Side-chain changes in a nanobody directed at 5-formyltetrahydrofolate cyclo-ligase

The starting design was a nanobody (VHH) for which no reliable pose was found on its target, 5-formyltetrahydrofolate cyclo-ligase from Victivallales. All structures and outcomes reported here were computed, not measured.

Target sequence: MNKKELRERFLALRRAISPERRRDADAAICRNIRRLPCWRDAEHVALYASDGEEPDLGELPGEPGKRFYFPRYNAEEKQYELVGVVDPAGELVRAKFGLLEPRPELPAAPAGILAQMLFLTPAVACDRRGVRLGRGGGFYDRLLAGENRAVAAIVYACQLTESLPREPHDRMVGFAVTEEDILTF

Starting nanobody sequence: QVQLQESGGGLVQAGGSLRLSCAASGRPVSDFAVGWYRQAPGKERELVATILRNGSTDYADSVRGRFTIARDNAKNTVYLQMNSLNPEDTAVYYCNAGDPGGFDGPPEEYWGQGTQVTVSS

Residues are numbered sequentially along each chain, not by an antibody scheme. Those of the enzyme are marked "target", and all others belong to the binder. Each round was compared with the parent, the best design up to that point.

Round 1. The binder bearing A33V/G102F was predicted to engage the target far more tightly than the starting design. A defined pose emerged, with V33 in CDR1 against target F97 and F102 in CDR3 among target Y48, E54, L99 and P122. The added nonpolar surface probably anchored the loops, although the two changes were not separated. Both were carried forward.

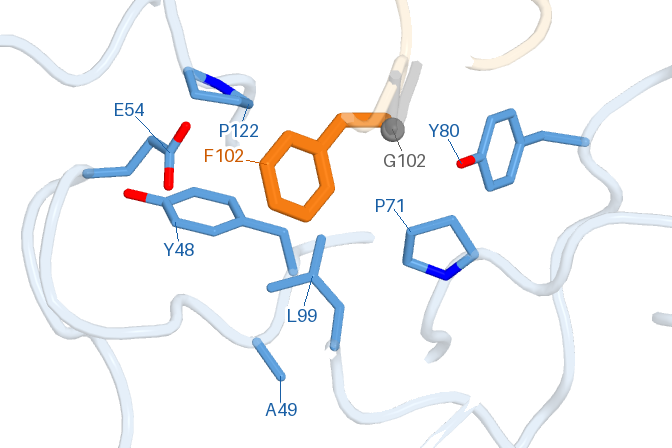
G102F is shown with target Y48, E54, L99 and P122 (old side chain gray, new orange, target residues blue). Dashes in these pictures mark polar contacts in a single prediction; the text follows the consensus of the predictions, so the two can differ.

Round 2. With D31S/R53N, the binder was expected to bind far less readily. In the parent, D31 in CDR1 formed a salt bridge with target R15, and R53 in CDR2 formed others with target D51 and E54, despite lying near target R14 and R135. The neutral replacements left no reliable pose, suggesting that at least one charge mattered.

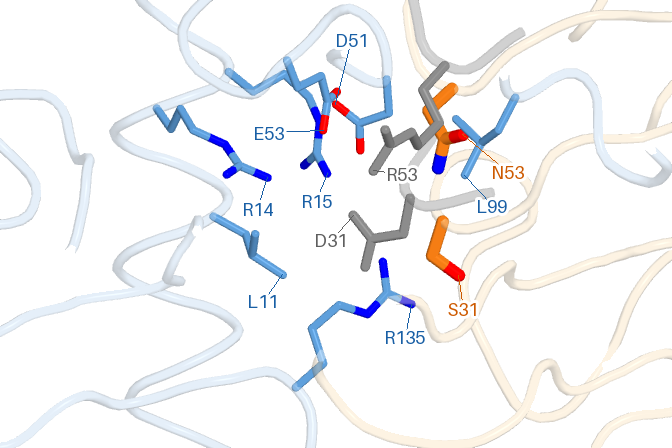
D31S/R53N is shown with target R14, R15, D51 and E53.

Round 3. For S30R/P106L, predicted affinity worsened. S30 in CDR1 had only grazed target R15; R30 lay against it, bringing two positive charges together. L106 in CDR3 met target Y73 as proline had, while F102 lost target P122 and CDR2 lost some packing on target D51. Charge repulsion or a less rigid loop could have been responsible.

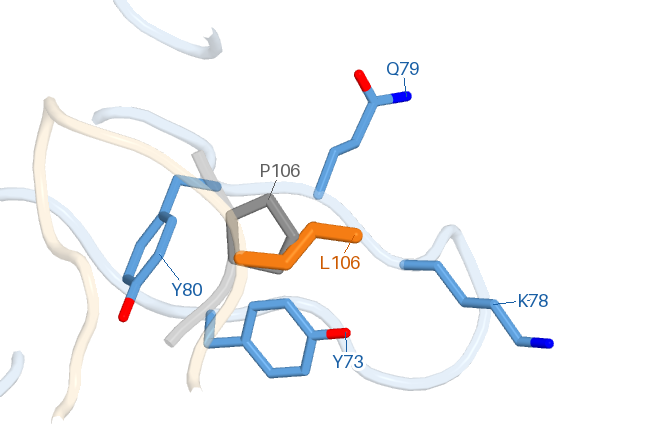
P106L is shown with target Y73 and Y80.

Round 4. D31E/F103L pushed modelled binding downward. E31 kept the charge but lost the salt bridge, merely brushing target L11 and R15. F103 in CDR3 had rested against target L47, T121, P122 and Y140; leucine kept its backbone hydrogen bond to target Y140 but packed against target P71, Y80 and Y140. Side-chain shape may have mattered at either position.

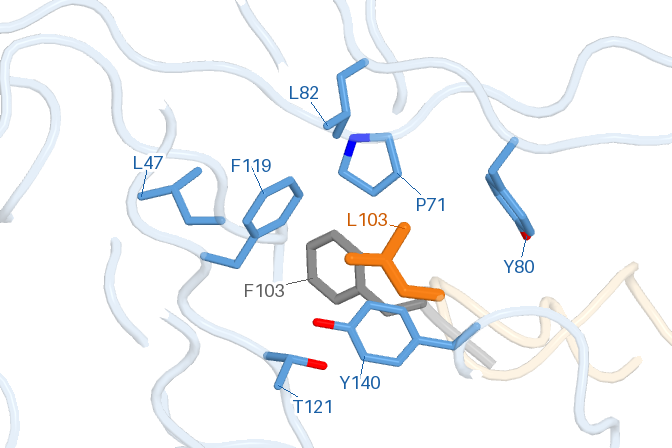
F103L is shown with target L47, P71, Y80, T121 and Y140.

Round 5. When F102G/E109D was made, predicted recognition deteriorated sharply, and no dependable pose remained. Glycine removed the ring lodged among target Y48, E54, L99 and P122. Aspartate shortened a CDR3 side chain that had paired with target K96 and touched target F97. The result echoed the starting design, which also had G102, but did not isolate that residue.

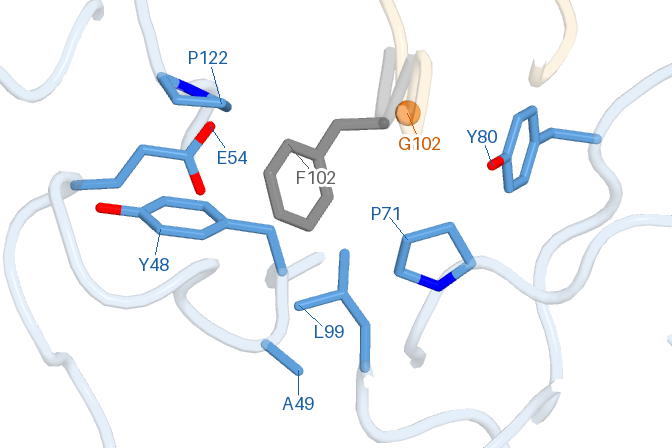
F102G is shown with target Y48, E54, L99 and P122.

Round 6. S30H/R53G was probably a far looser binder than the parent, judging by the prediction. Histidine added bulk beside target R15, and glycine removed the side chain that had paired with target D51 and E54. The model gave no settled pose, as with the earlier loss of R53.

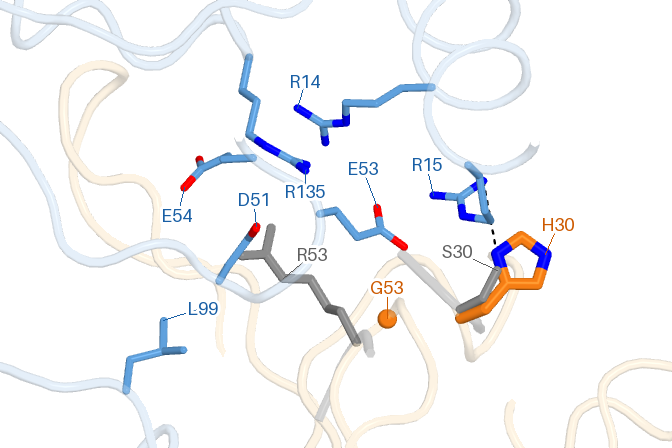
S30H/R53G is shown with target R15, D51, E53 and E54.

Round 7. The binder bearing E109I was predicted to hold the target more tightly than the parent. Isoleucine gave up the salt bridge to target K96 but stayed against target F97, whose ring plausibly preferred a nonpolar neighbour. Framework Y37 gained contact with target K96 and a hydrogen bond to the backbone of target G98. V33 moved from target F97 to target D51, with which R53 lost its salt bridge. E109I was carried forward.

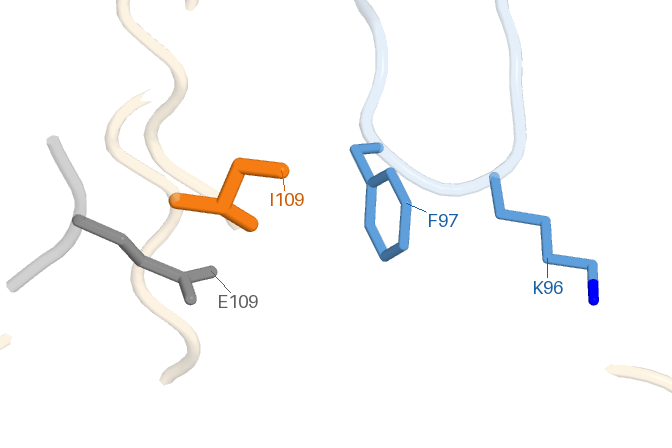
E109I is shown with target K96 and F97.

Round 8. With R53F/F103M, the binder was expected to associate much less readily. Phenylalanine could not reproduce the salt bridge from R53 to target E54, and flexible methionine replaced a ring seated among target L47, L82, F119, T121 and P122. Either change could have explained the lack of a reliable pose.

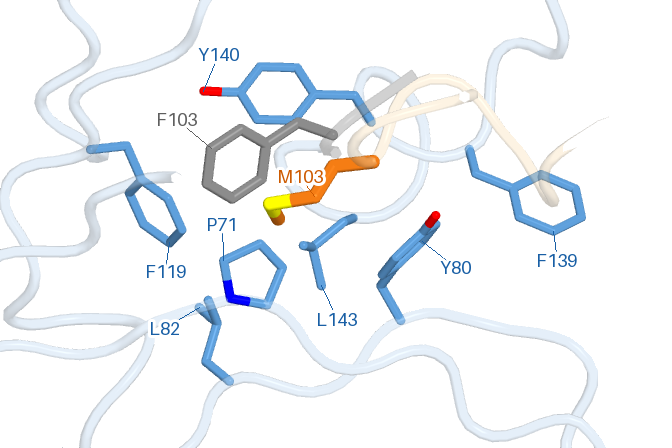
F103M is shown with target L82, F119, F139 and Y140.

Round 9. For P107I/I109V, predicted affinity fell steeply. P107 in CDR3 had nestled against target Y73, Y80 and L99, and I109 against target F97. Both replacements were nonpolar, yet no convincing pose was found, so proline's rigidity or isoleucine's reach may have been needed.

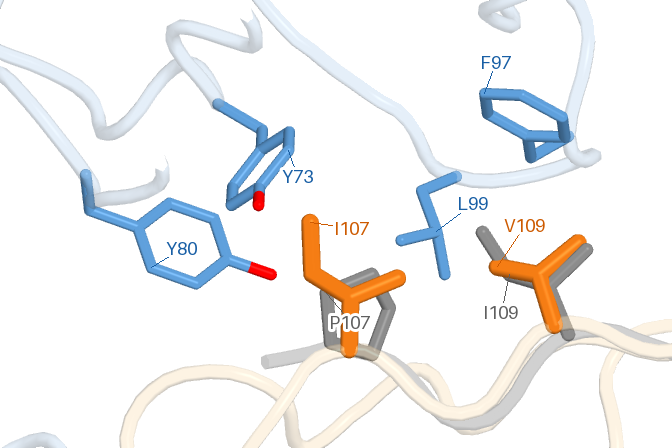
P107I/I109V is shown with target Y73, Y80, F97 and L99.

Round 10. F102V/D104E pushed modelled binding far downward. Valine still touched target Y48 and P122 but no longer reached target A49 or E54. E104 in CDR3 retained aspartate's salt bridge to target R132 and its hydrogen bonds to the backbone of target R135, G137 and G138. The contacts therefore pointed more toward the missing ring, without clearing E104.

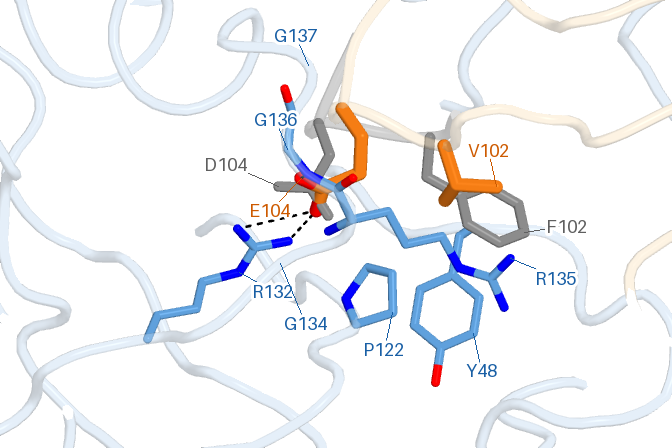
F102V/D104E is shown with target Y48, P122, R132 and R135.

Round 11. When D99E/F102E was made, predicted recognition deteriorated greatly. E99 in CDR3 preserved the salt bridge to target R135. E102, however, lost the ring's packing and placed a negative charge near target E54, while F103 lost target L47 and F119. A carboxylate in this largely nonpolar site was the likelier cause.

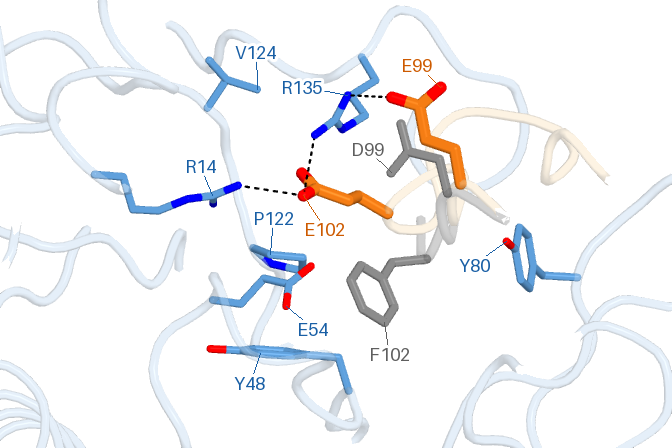
D99E/F102E is shown with target Y48, E54, P122 and R135.

Round 12. L52T/G105T was probably indistinguishable from the parent in predicted binding. T52 in CDR2 met target D51 as leucine had. G105 in CDR3 had made only glancing contacts, whereas threonine lay against target R135 and formed a backbone hydrogen bond to target Y80. F103 lost target L47, F119 and T121, perhaps offsetting those gains. The parent was retained.

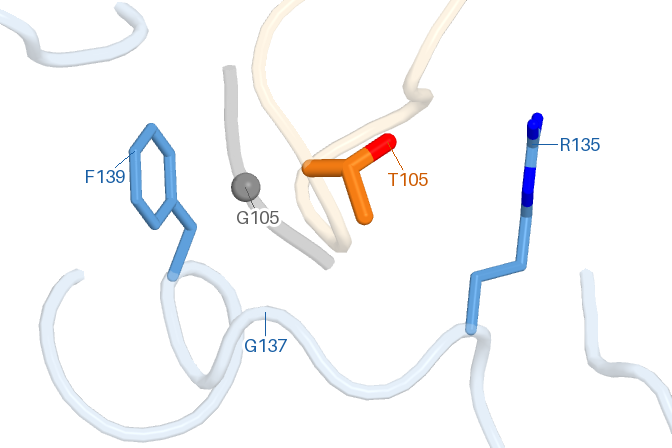
G105T is shown with target R135, G137 and F139.

Round 13. The binder bearing G101D/P107M was predicted to engage the target far more weakly than the parent. Aspartate added charge at a CDR3 position whose backbone had hydrogen-bonded to target Y80, and methionine displaced the proline against target Y73, Y80 and L99. With no trustworthy pose, the contacts could not apportion the loss.

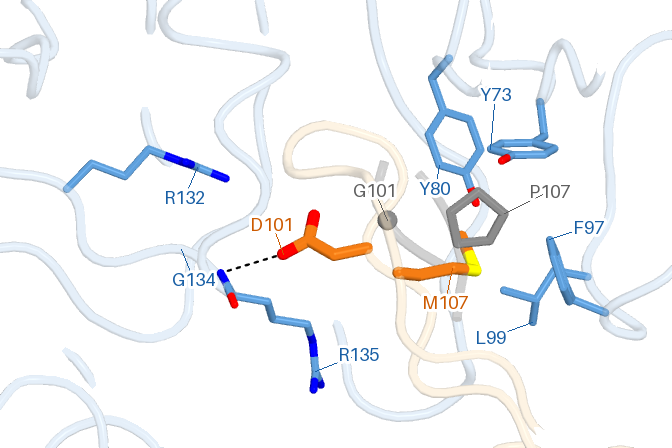
G101D/P107M is shown with target Y73, Y80, L99 and R135.

Round 14. With G105M, the binder was expected to bind about as before. Like threonine, methionine gained packing on target R135 and a backbone hydrogen bond to target Y80, while F103 again lost target L47, F119 and T121. Bulk here seemed to trade one set of contacts for another, and glycine was kept.

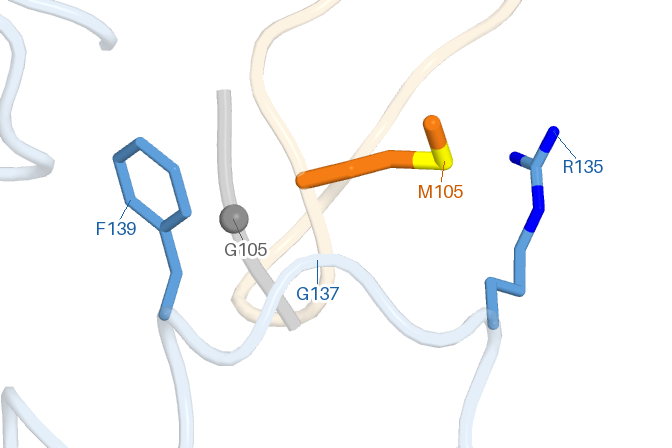
G105M is shown with target R135, G137 and F139.

Round 15. For D99W/P107K, predicted affinity worsened markedly, leaving no reliable pose. Tryptophan could not form the salt bridge to target R135, and lysine put a flexible, charged chain where proline had met target Y73, Y80 and L99. Both were plausible liabilities.

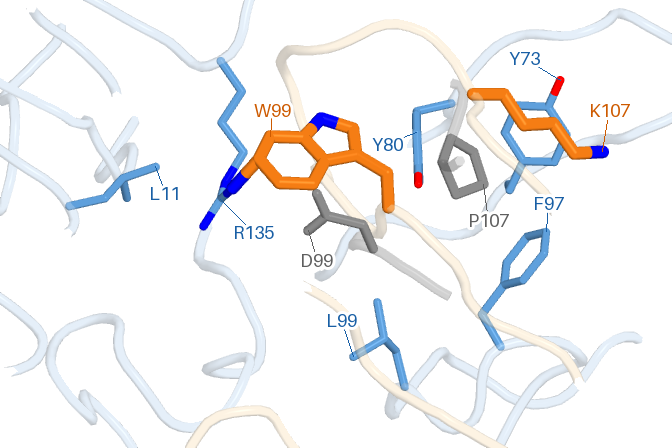
D99W/P107K is shown with target Y73, Y80, L99 and R135.

Round 16. S30I/G101L pushed modelled binding upward. I30 packed against target R15, which serine had scarcely reached. L101 lay against target R135 in place of glycine's backbone hydrogen bond to target Y80, and D104 lost its bond to target G138. Nonpolar side chains may have suited the hydrocarbon stems of these arginines, although neither change was tested alone. Both were kept.

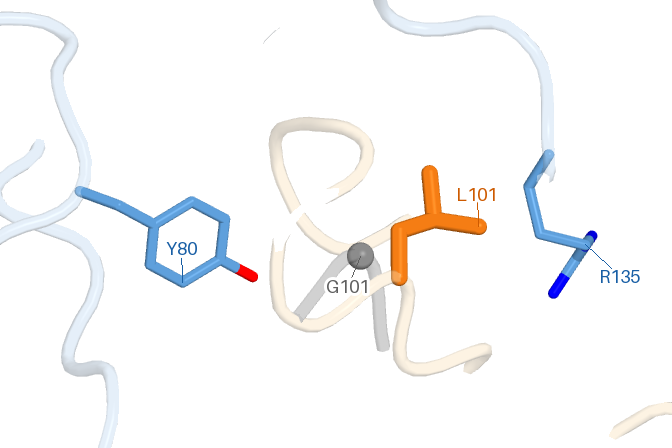
G101L is shown with target Y80 and R135.

The best design overall carried S30I/A33V/G101L/G102F/E109I. It was predicted to bind far better than the starting design, with moderate confidence in the modelled interface.

Final nanobody sequence: QVQLQESGGGLVQAGGSLRLSCAASGRPVIDFVVGWYRQAPGKERELVATILRNGSTDYADSVRGRFTIARDNAKNTVYLQMNSLNPEDTAVYYCNAGDPLFFDGPPEIYWGQGTQVTVSS

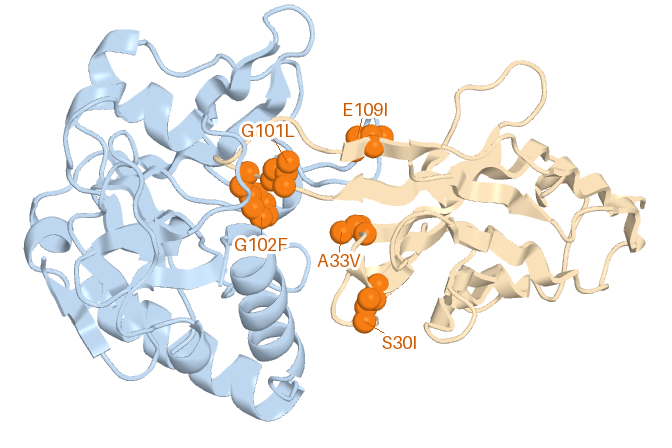
The final complex is shown with the target pale blue, the binder pale orange and side chains differing from the start as orange spheres.

The predictions favored an interface carried by CDR3, with aromatic rings at 102, against target Y48 and P122, and at 103, among target L47, L82 and F119. They favored prolines at 106 and 107 beside target Y73, and isoleucine over glutamate at 109 beside target F97. The better designs had aliphatic side chains at 30, 33 and 101 and kept the charge pairs of D31 with target R15, R53 with target E54, D99 with target R135 and D104 with target R132. Bulk at 105 brought no predicted benefit. The predictions argued against shrinking or charging 102, replacing F103, R53 or P107, and placing a positive charge beside target R15, although each of these was tested only alongside another change.